Biochemist: The target is replication restart protein PriB from Shewanella baltica: MTTNNLVLSGTITRSRRFKSPAGIAHSVIMLEHKSQRYEADMLRNVYVQIQVILSGPRFESVAEDLKAGVEVQVQGFMTLQQGRNGQNRLVIHAENVELKT

The starting minibinder is: YRRLSERERRFFRRAAERLLRIARRKGRLTPEVEAALEEFARNGDLEALLRYFRSAFPPDYSEEELREFFKLVERENDFDALQLFLDEFENQ

Computed backbone of the complex, before any changes:
Amino acid sequence: MTTNNLVLSGTITRSRRFKSPAGIAHSVIMLEHKSQRYEADMLRNVYVQIQVILSGPRFESVAEDLKAGVEVQVQGFMTLQQGRNGQNRLVIHAENVELKT
Amino acid sequence: YRRLSERERRFFRRAAERLLRIARRKGRLTPEVEAALEEFARNGDLEALLRYFRSAFPPDYSEEELREFFKLVERENDFDALQLFLDEFENQ
């Protein structure tokens, strides 16, 4: 098994929920992360917008709280997802989510 | 009437090929199923996709739930949701 694990915190800018025909609940959020990091002795501004997908019953209790403006930390794995317009984008499939106060 | 971009055509063709492989693997491939997938690949018509599921996998999903879901996908232009459903379907 190879390693694919990411932890990212940020503010939810958009969210939506749906249930698939098989009855599986999904939450899809857009996570906005802003930070600063040192890199080669320089201060770099870091900005990320990335879609996070939270699927299945383990996220049902938290789904109502995943609203725009809420700060969260997600842990999961990354994959490319192809959209209808043909553009691939990187997404996170969540394995854990933690709301921040 | 909207024209499909080359990338949109690729998306539907790829999804149709994926669904064809699933039907073939499960022994559910028929001329009716092939025709439905051919139409879906050509124009992204979700009614054609409904015919695929109805014809090839009728006990697995209710037609009402599939239709409501596909209406949601079309109304909201939410093909990411469609992709997530197809992922579920392929892995079951």

Structural biologist: Every structure and outcome here is a computed prediction, untested by experiment.

Biochemist: The first trial is E8W+D80S. In the binder, E8 on helix 1 forms a salt bridge with target R84, while D80 on helix 5 pairs with target R16 and R89 and hydrogen-bonds to Q81. Is the effect on affinity positive, negative or null?

Structural biologist: Negative, by prediction. The binder cannot be placed reliably, so its new contacts are unknown. Removing two acids that face arginines is a plausible cause.

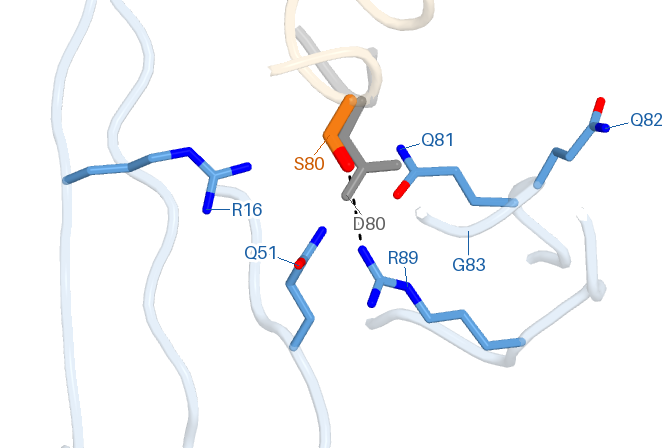
D80S near target R16, Q81 and R89, with the old side chain gray, the new one orange and target residues blue. Each close-up shows one of several predicted models, with close polar atoms joined by dashes; a bond that most other predictions lack is treated as absent in the text.

Biochemist: Binder E65, on helix 4, only grazes target P21. Explain what E65A does to binding.

Structural biologist: It slightly enhances predicted binding and becomes the running best. Alanine rests against P21, whose nonpolar ring probably prefers a methyl group to a charge.

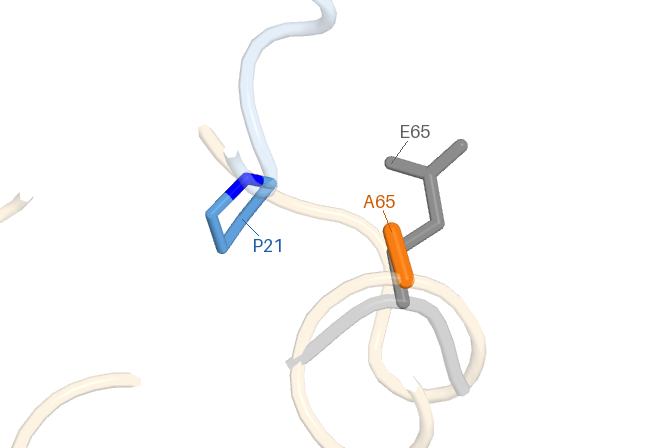
E65A beside target P21.

Biochemist: E8V+D80E changes the acids paired with target R84 and R89. Would it make binding worse or better?

Structural biologist: Neither, as modelled, so it is not kept. Valine loses R84, while the longer E80 pairs with target R16 and R89 and lies against R84. A gain may offset a loss.

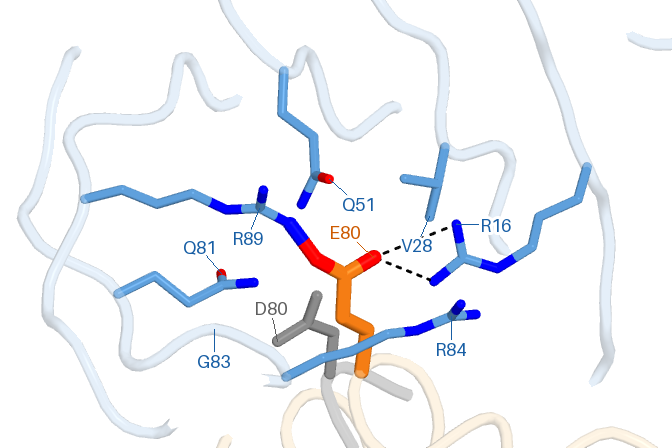
D80E among target R16, R84 and R89.

Biochemist: Binder loop residue L4 brushes target R84, and D80 holds target Q81 and R89. Does L4Y+D80Y push affinity up or down?

Structural biologist: Down, in the prediction. Y4 makes no lasting contact. Y80 spreads over target V28, Q51, I53 and Q81 to G83, but has no charge for R89, and binder E8 loses its salt bridge. Extra packing apparently cannot replace those pairings.

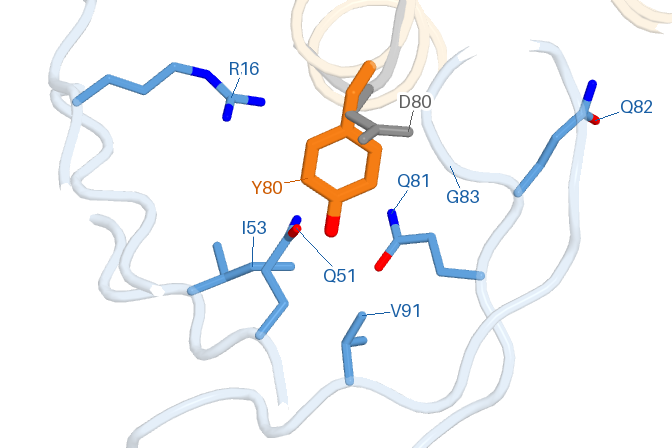
D80Y near target Q51, I53 and Q81.

Biochemist: Following D80T alone, at that same partner of Q81 and R89, how does the binder compare with the running best?

Structural biologist: It is predicted to bind worse. Threonine hydrogen-bonds to target Q51 and Q81 and touches I53, but the salt bridges from binder positions 80 and 8 both go. This single swap suggests that position 80 needs its negative charge.

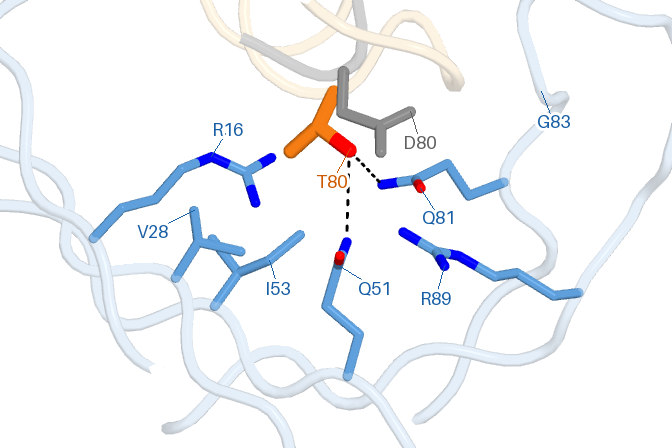
D80T near target Q51, I53, Q81 and R89.

Biochemist: Binder A65 sits against target P21, while E88 on helix 5 hydrogen-bonds to target S20 and H26 and touches I24. Is the effect of A65M+E88S positive, negative or null?

Structural biologist: Negative for computed affinity. Methionine keeps the P21 contact, but serine scarcely reaches the target. The lost hydrogen bonds are the likelier cause, though neither swap is tried alone.

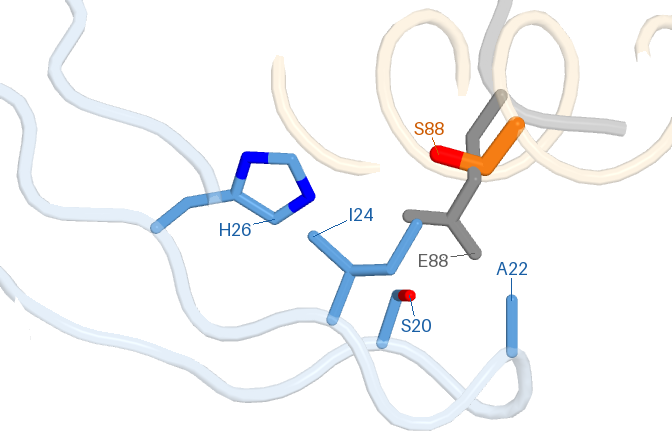
E88S near target S20, I24 and H26.

Biochemist: Binder R7 on helix 1 lies against target N85 and G86, and F79 on helix 5 against R84. Explain what R7D+F79Y does.

Structural biologist: It enhances predicted binding, and both swaps join the running best. The partners are unchanged, so contacts don't explain the gain. An acid may suit the surroundings of target R84 better than arginine does, but the tyrosine could equally contribute.

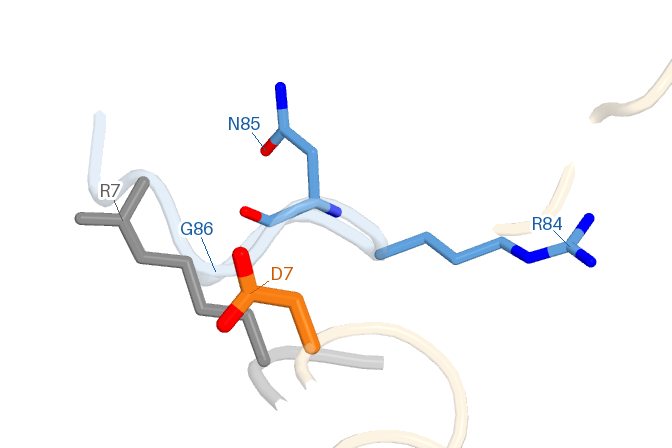
R7D beside target R84, N85 and G86.

Biochemist: Binder E8 still pairs with target R84. Would E8Y make binding worse or better?

Structural biologist: Worse, as modelled. Tyrosine touches and hydrogen-bonds to R84 but is uncharged, and binder F11, F12 and R14 each lose a contact. Its bulk may unsettle helix 1.

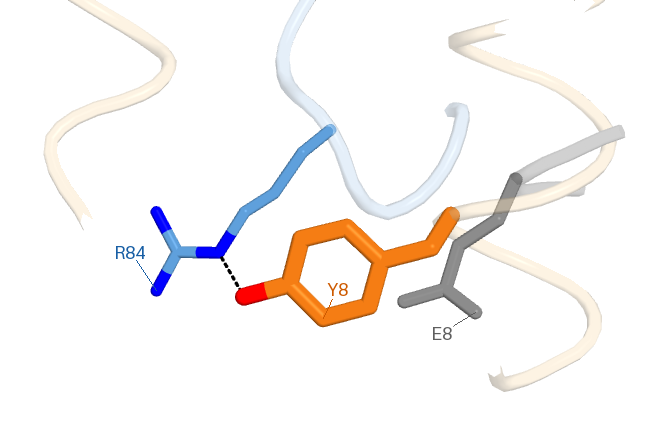
E8Y beside target R84.

Biochemist: The binder's terminal Y1 has no stable partner, and Q83 on helix 5 skims target Q81 and Q82. In your view, does Y1S+Q83V push affinity up or down?

Structural biologist: Neither direction, the prediction suggests, so it is dropped. Serine stays free, and valine settles against Q81 and Q82. New backbone hydrogen bonds involving helix 1 may balance the loss of binder E8's salt bridge.

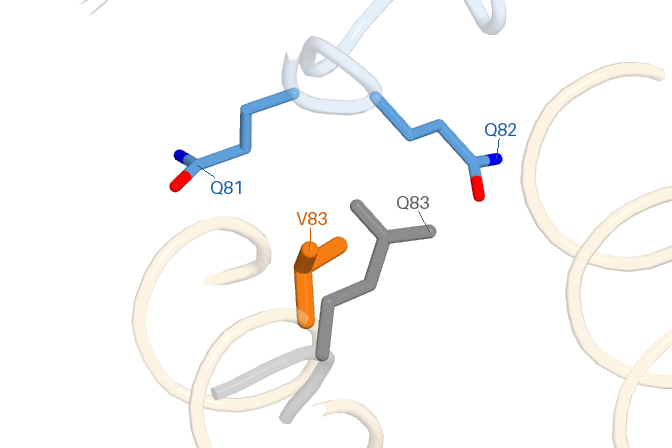
Q83V beside target Q81 and Q82.

Biochemist: Binder L72 on helix 4 hardly reaches target F18, and F89 on helix 5 has no consistent contact. Following L72M+F89L, how does binding compare?

Structural biologist: It is predicted to be slightly better, making this the running best. Methionine lies against F18, L89 stays out of contact, and binder L84 gains target H26. Flexible methionine may fit the ring better, though its share is not isolated.

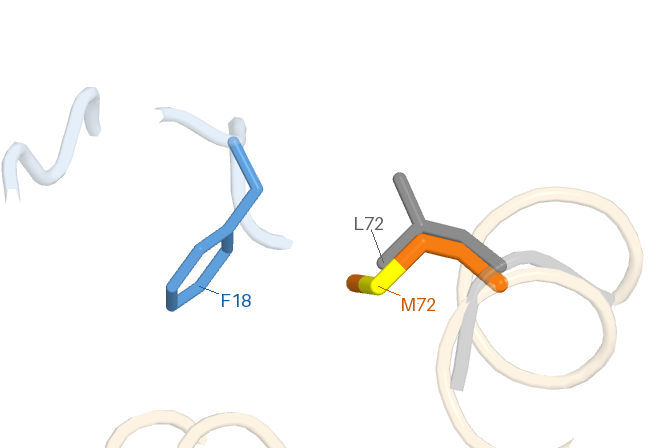
L72M beside target F18.

Biochemist: N77, in a binder loop, hydrogen-bonds to target R84. Is the effect of N77G positive, negative or null?

Structural biologist: Negative for predicted affinity. Glycine loses that bond, and binder D7, F11 and F12 shed contacts with the same target loop. Asparagine probably helps hold R84 in place.

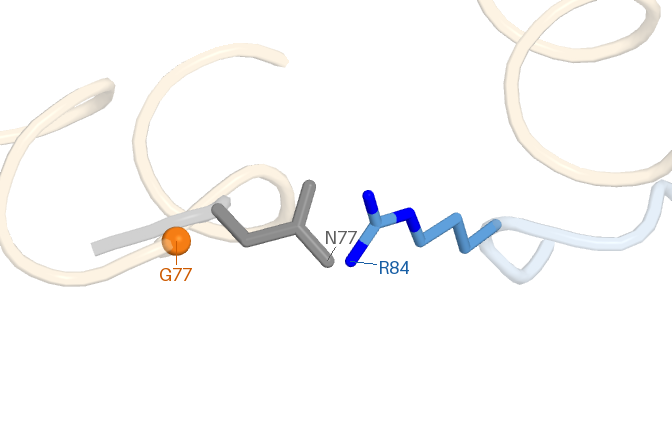
N77G beside target R84.

Biochemist: R25E+N77G changes that same R84 partner along with binder R25, a helix 1 residue outside the interface. Explain what it does.

Structural biologist: It impairs modelled binding. Neither new residue engages the target, and binder D7 and E8 lose packing. Added negative charge away from the interface does not seem to make up for the asparagine.

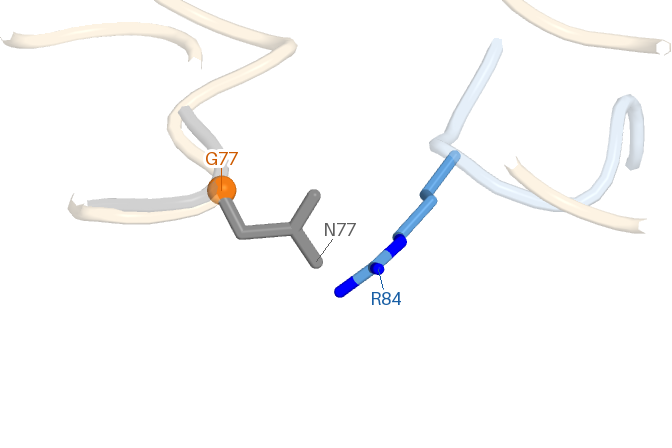
N77G, from R25E+N77G, beside target R84.

Biochemist: On binder helix 5, A81 touches target F18, and E88 hydrogen-bonds to target S20 and H26. Would A81T+E88M make binding worse or better?

Structural biologist: Far worse, by prediction. Threonine keeps F18 and bonds to target R16, but methionine merely rests on H26, and helix 1 contacts rearrange. Losing E88's hydrogen bonds is again a suspect, perhaps compounded by crowding at position 81.

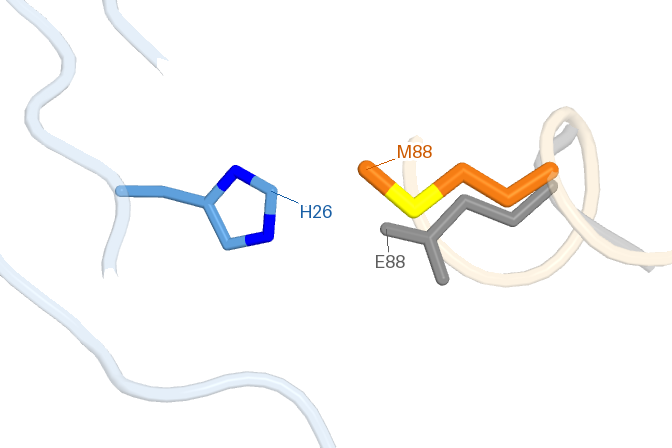
E88M beside target H26, with the old binder laid onto the new pose.

Biochemist: Binder E63 on helix 4 has no lasting target contact. Does E63D push affinity up or down?

Structural biologist: Neither, as computed, so the running best stays. Aspartate keeps the charge and also makes no contact, which probably explains why little changes.

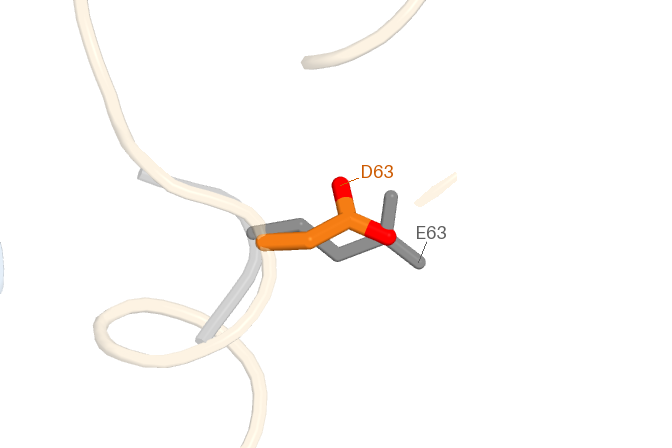
E63D, with no target residue close enough to draw.

Biochemist: Binder R14 on helix 1 touches and hydrogen-bonds to target Q82, while L46 on helix 3 is outside the interface. Following R14K+L46F, how does binding compare?

Structural biologist: It is predicted to be slightly worse. Lysine only brushes target Q82 and G86, F46 makes no contact, and binder E8 loses R84. Arginine's longer reach may matter, though an effect of F46 on the fold is possible.

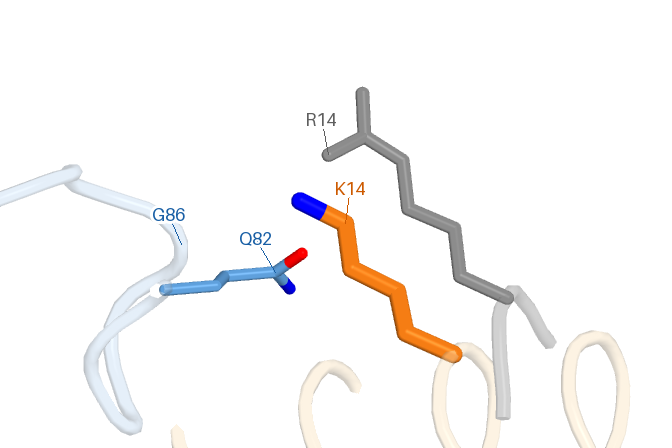
R14K near target Q82 and G86.

Biochemist: Binder E8 forms a salt bridge with target R84, and loop residue D78 forms one with target R16. Is the effect of E8Y+D78N positive, negative or null?

Structural biologist: Negative, as modelled. Both still touch their arginines, and N78 hydrogen-bonds to R16, but both charge pairs are gone. Since E8Y also loses alone, the cost of D78N is uncertain.

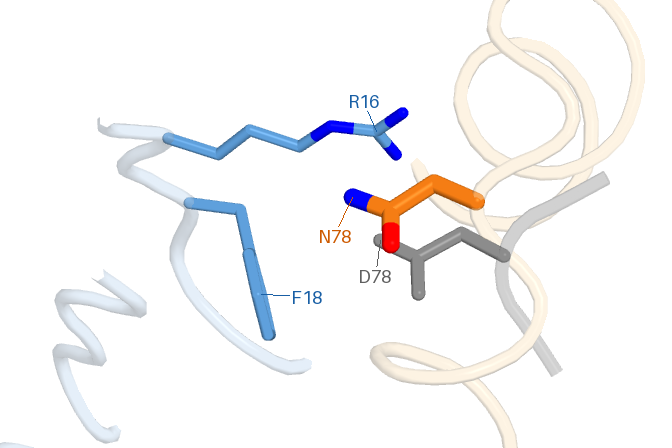
D78N near target R16 and F18.

Biochemist: E8M+D80T replaces the binder's partner for target R84 and its partner for Q81 and R89. Explain what it does.

Structural biologist: It impairs predicted binding. Methionine loses R84, while threonine touches target V28 and hydrogen-bonds to Q81 and R89. As with D80T alone, neutral hydrogen bonds seem a poor substitute for a salt bridge.

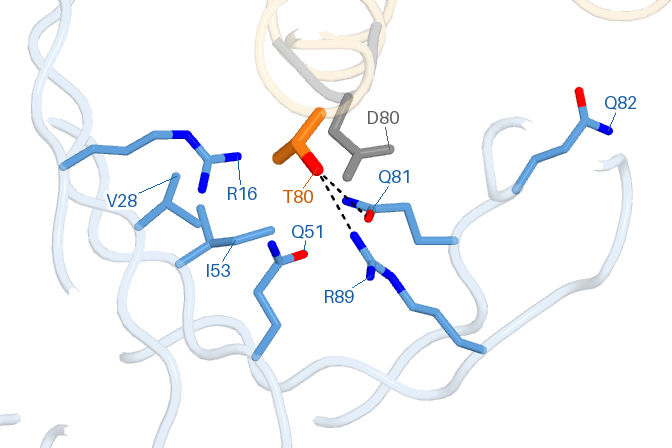
D80T near target V28, Q81 and R89.

Biochemist: Which design is best overall?

Structural biologist: The one carrying R7D+E65A+L72M+F79Y+F89L. It is predicted to bind far better than the start, with moderate confidence in its interface: YRRLSEDERRFFRRAAERLLRIARRKGRLTPEVEAALEEFARNGDLEALLRYFRSAFPPDYSEEALREFFKMVERENDYDALQLFLDELENQ

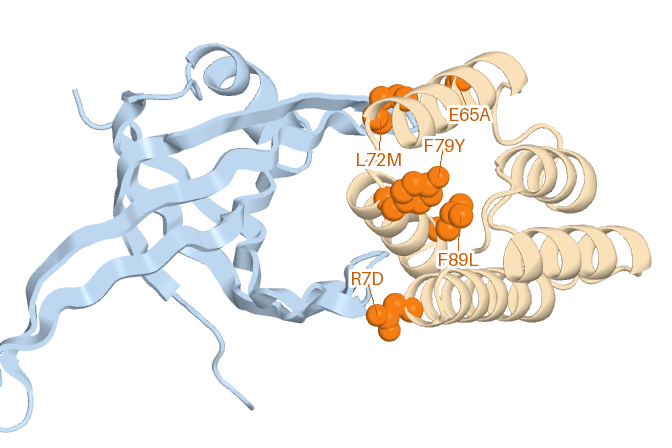
The final complex, with the target pale blue, the binder pale orange and side chains that differ from the start as orange spheres.

Biochemist: What does this target want from a binder?

Structural biologist: The predictions favor acids facing its arginines: binder E8 for target R84, D78 for R16 and, most clearly, an acid at position 80 for R89. They also favor side chains able to reach and hydrogen-bond: binder N77 to target R84, E88 to S20 and H26, and more tentatively R14 to Q82.

Nonpolar and aromatic side chains carry the rest. Binder F69, M72, A81 and L84 cover target F18, while Y61, L66, F69 and F85 surround target P21, near which alanine is slightly preferred to glutamate at position 65. Binder F11, F12 and Y79 flank target R84. Most of these are never varied, so their roles rest on the modelled structure.

The predictions argue against neutral residues at 80, tyrosine at 8, glycine at 77 and, from paired swaps only, giving up E88's hydrogen bonds. Added packing that costs these polar contacts tends to lower predicted binding.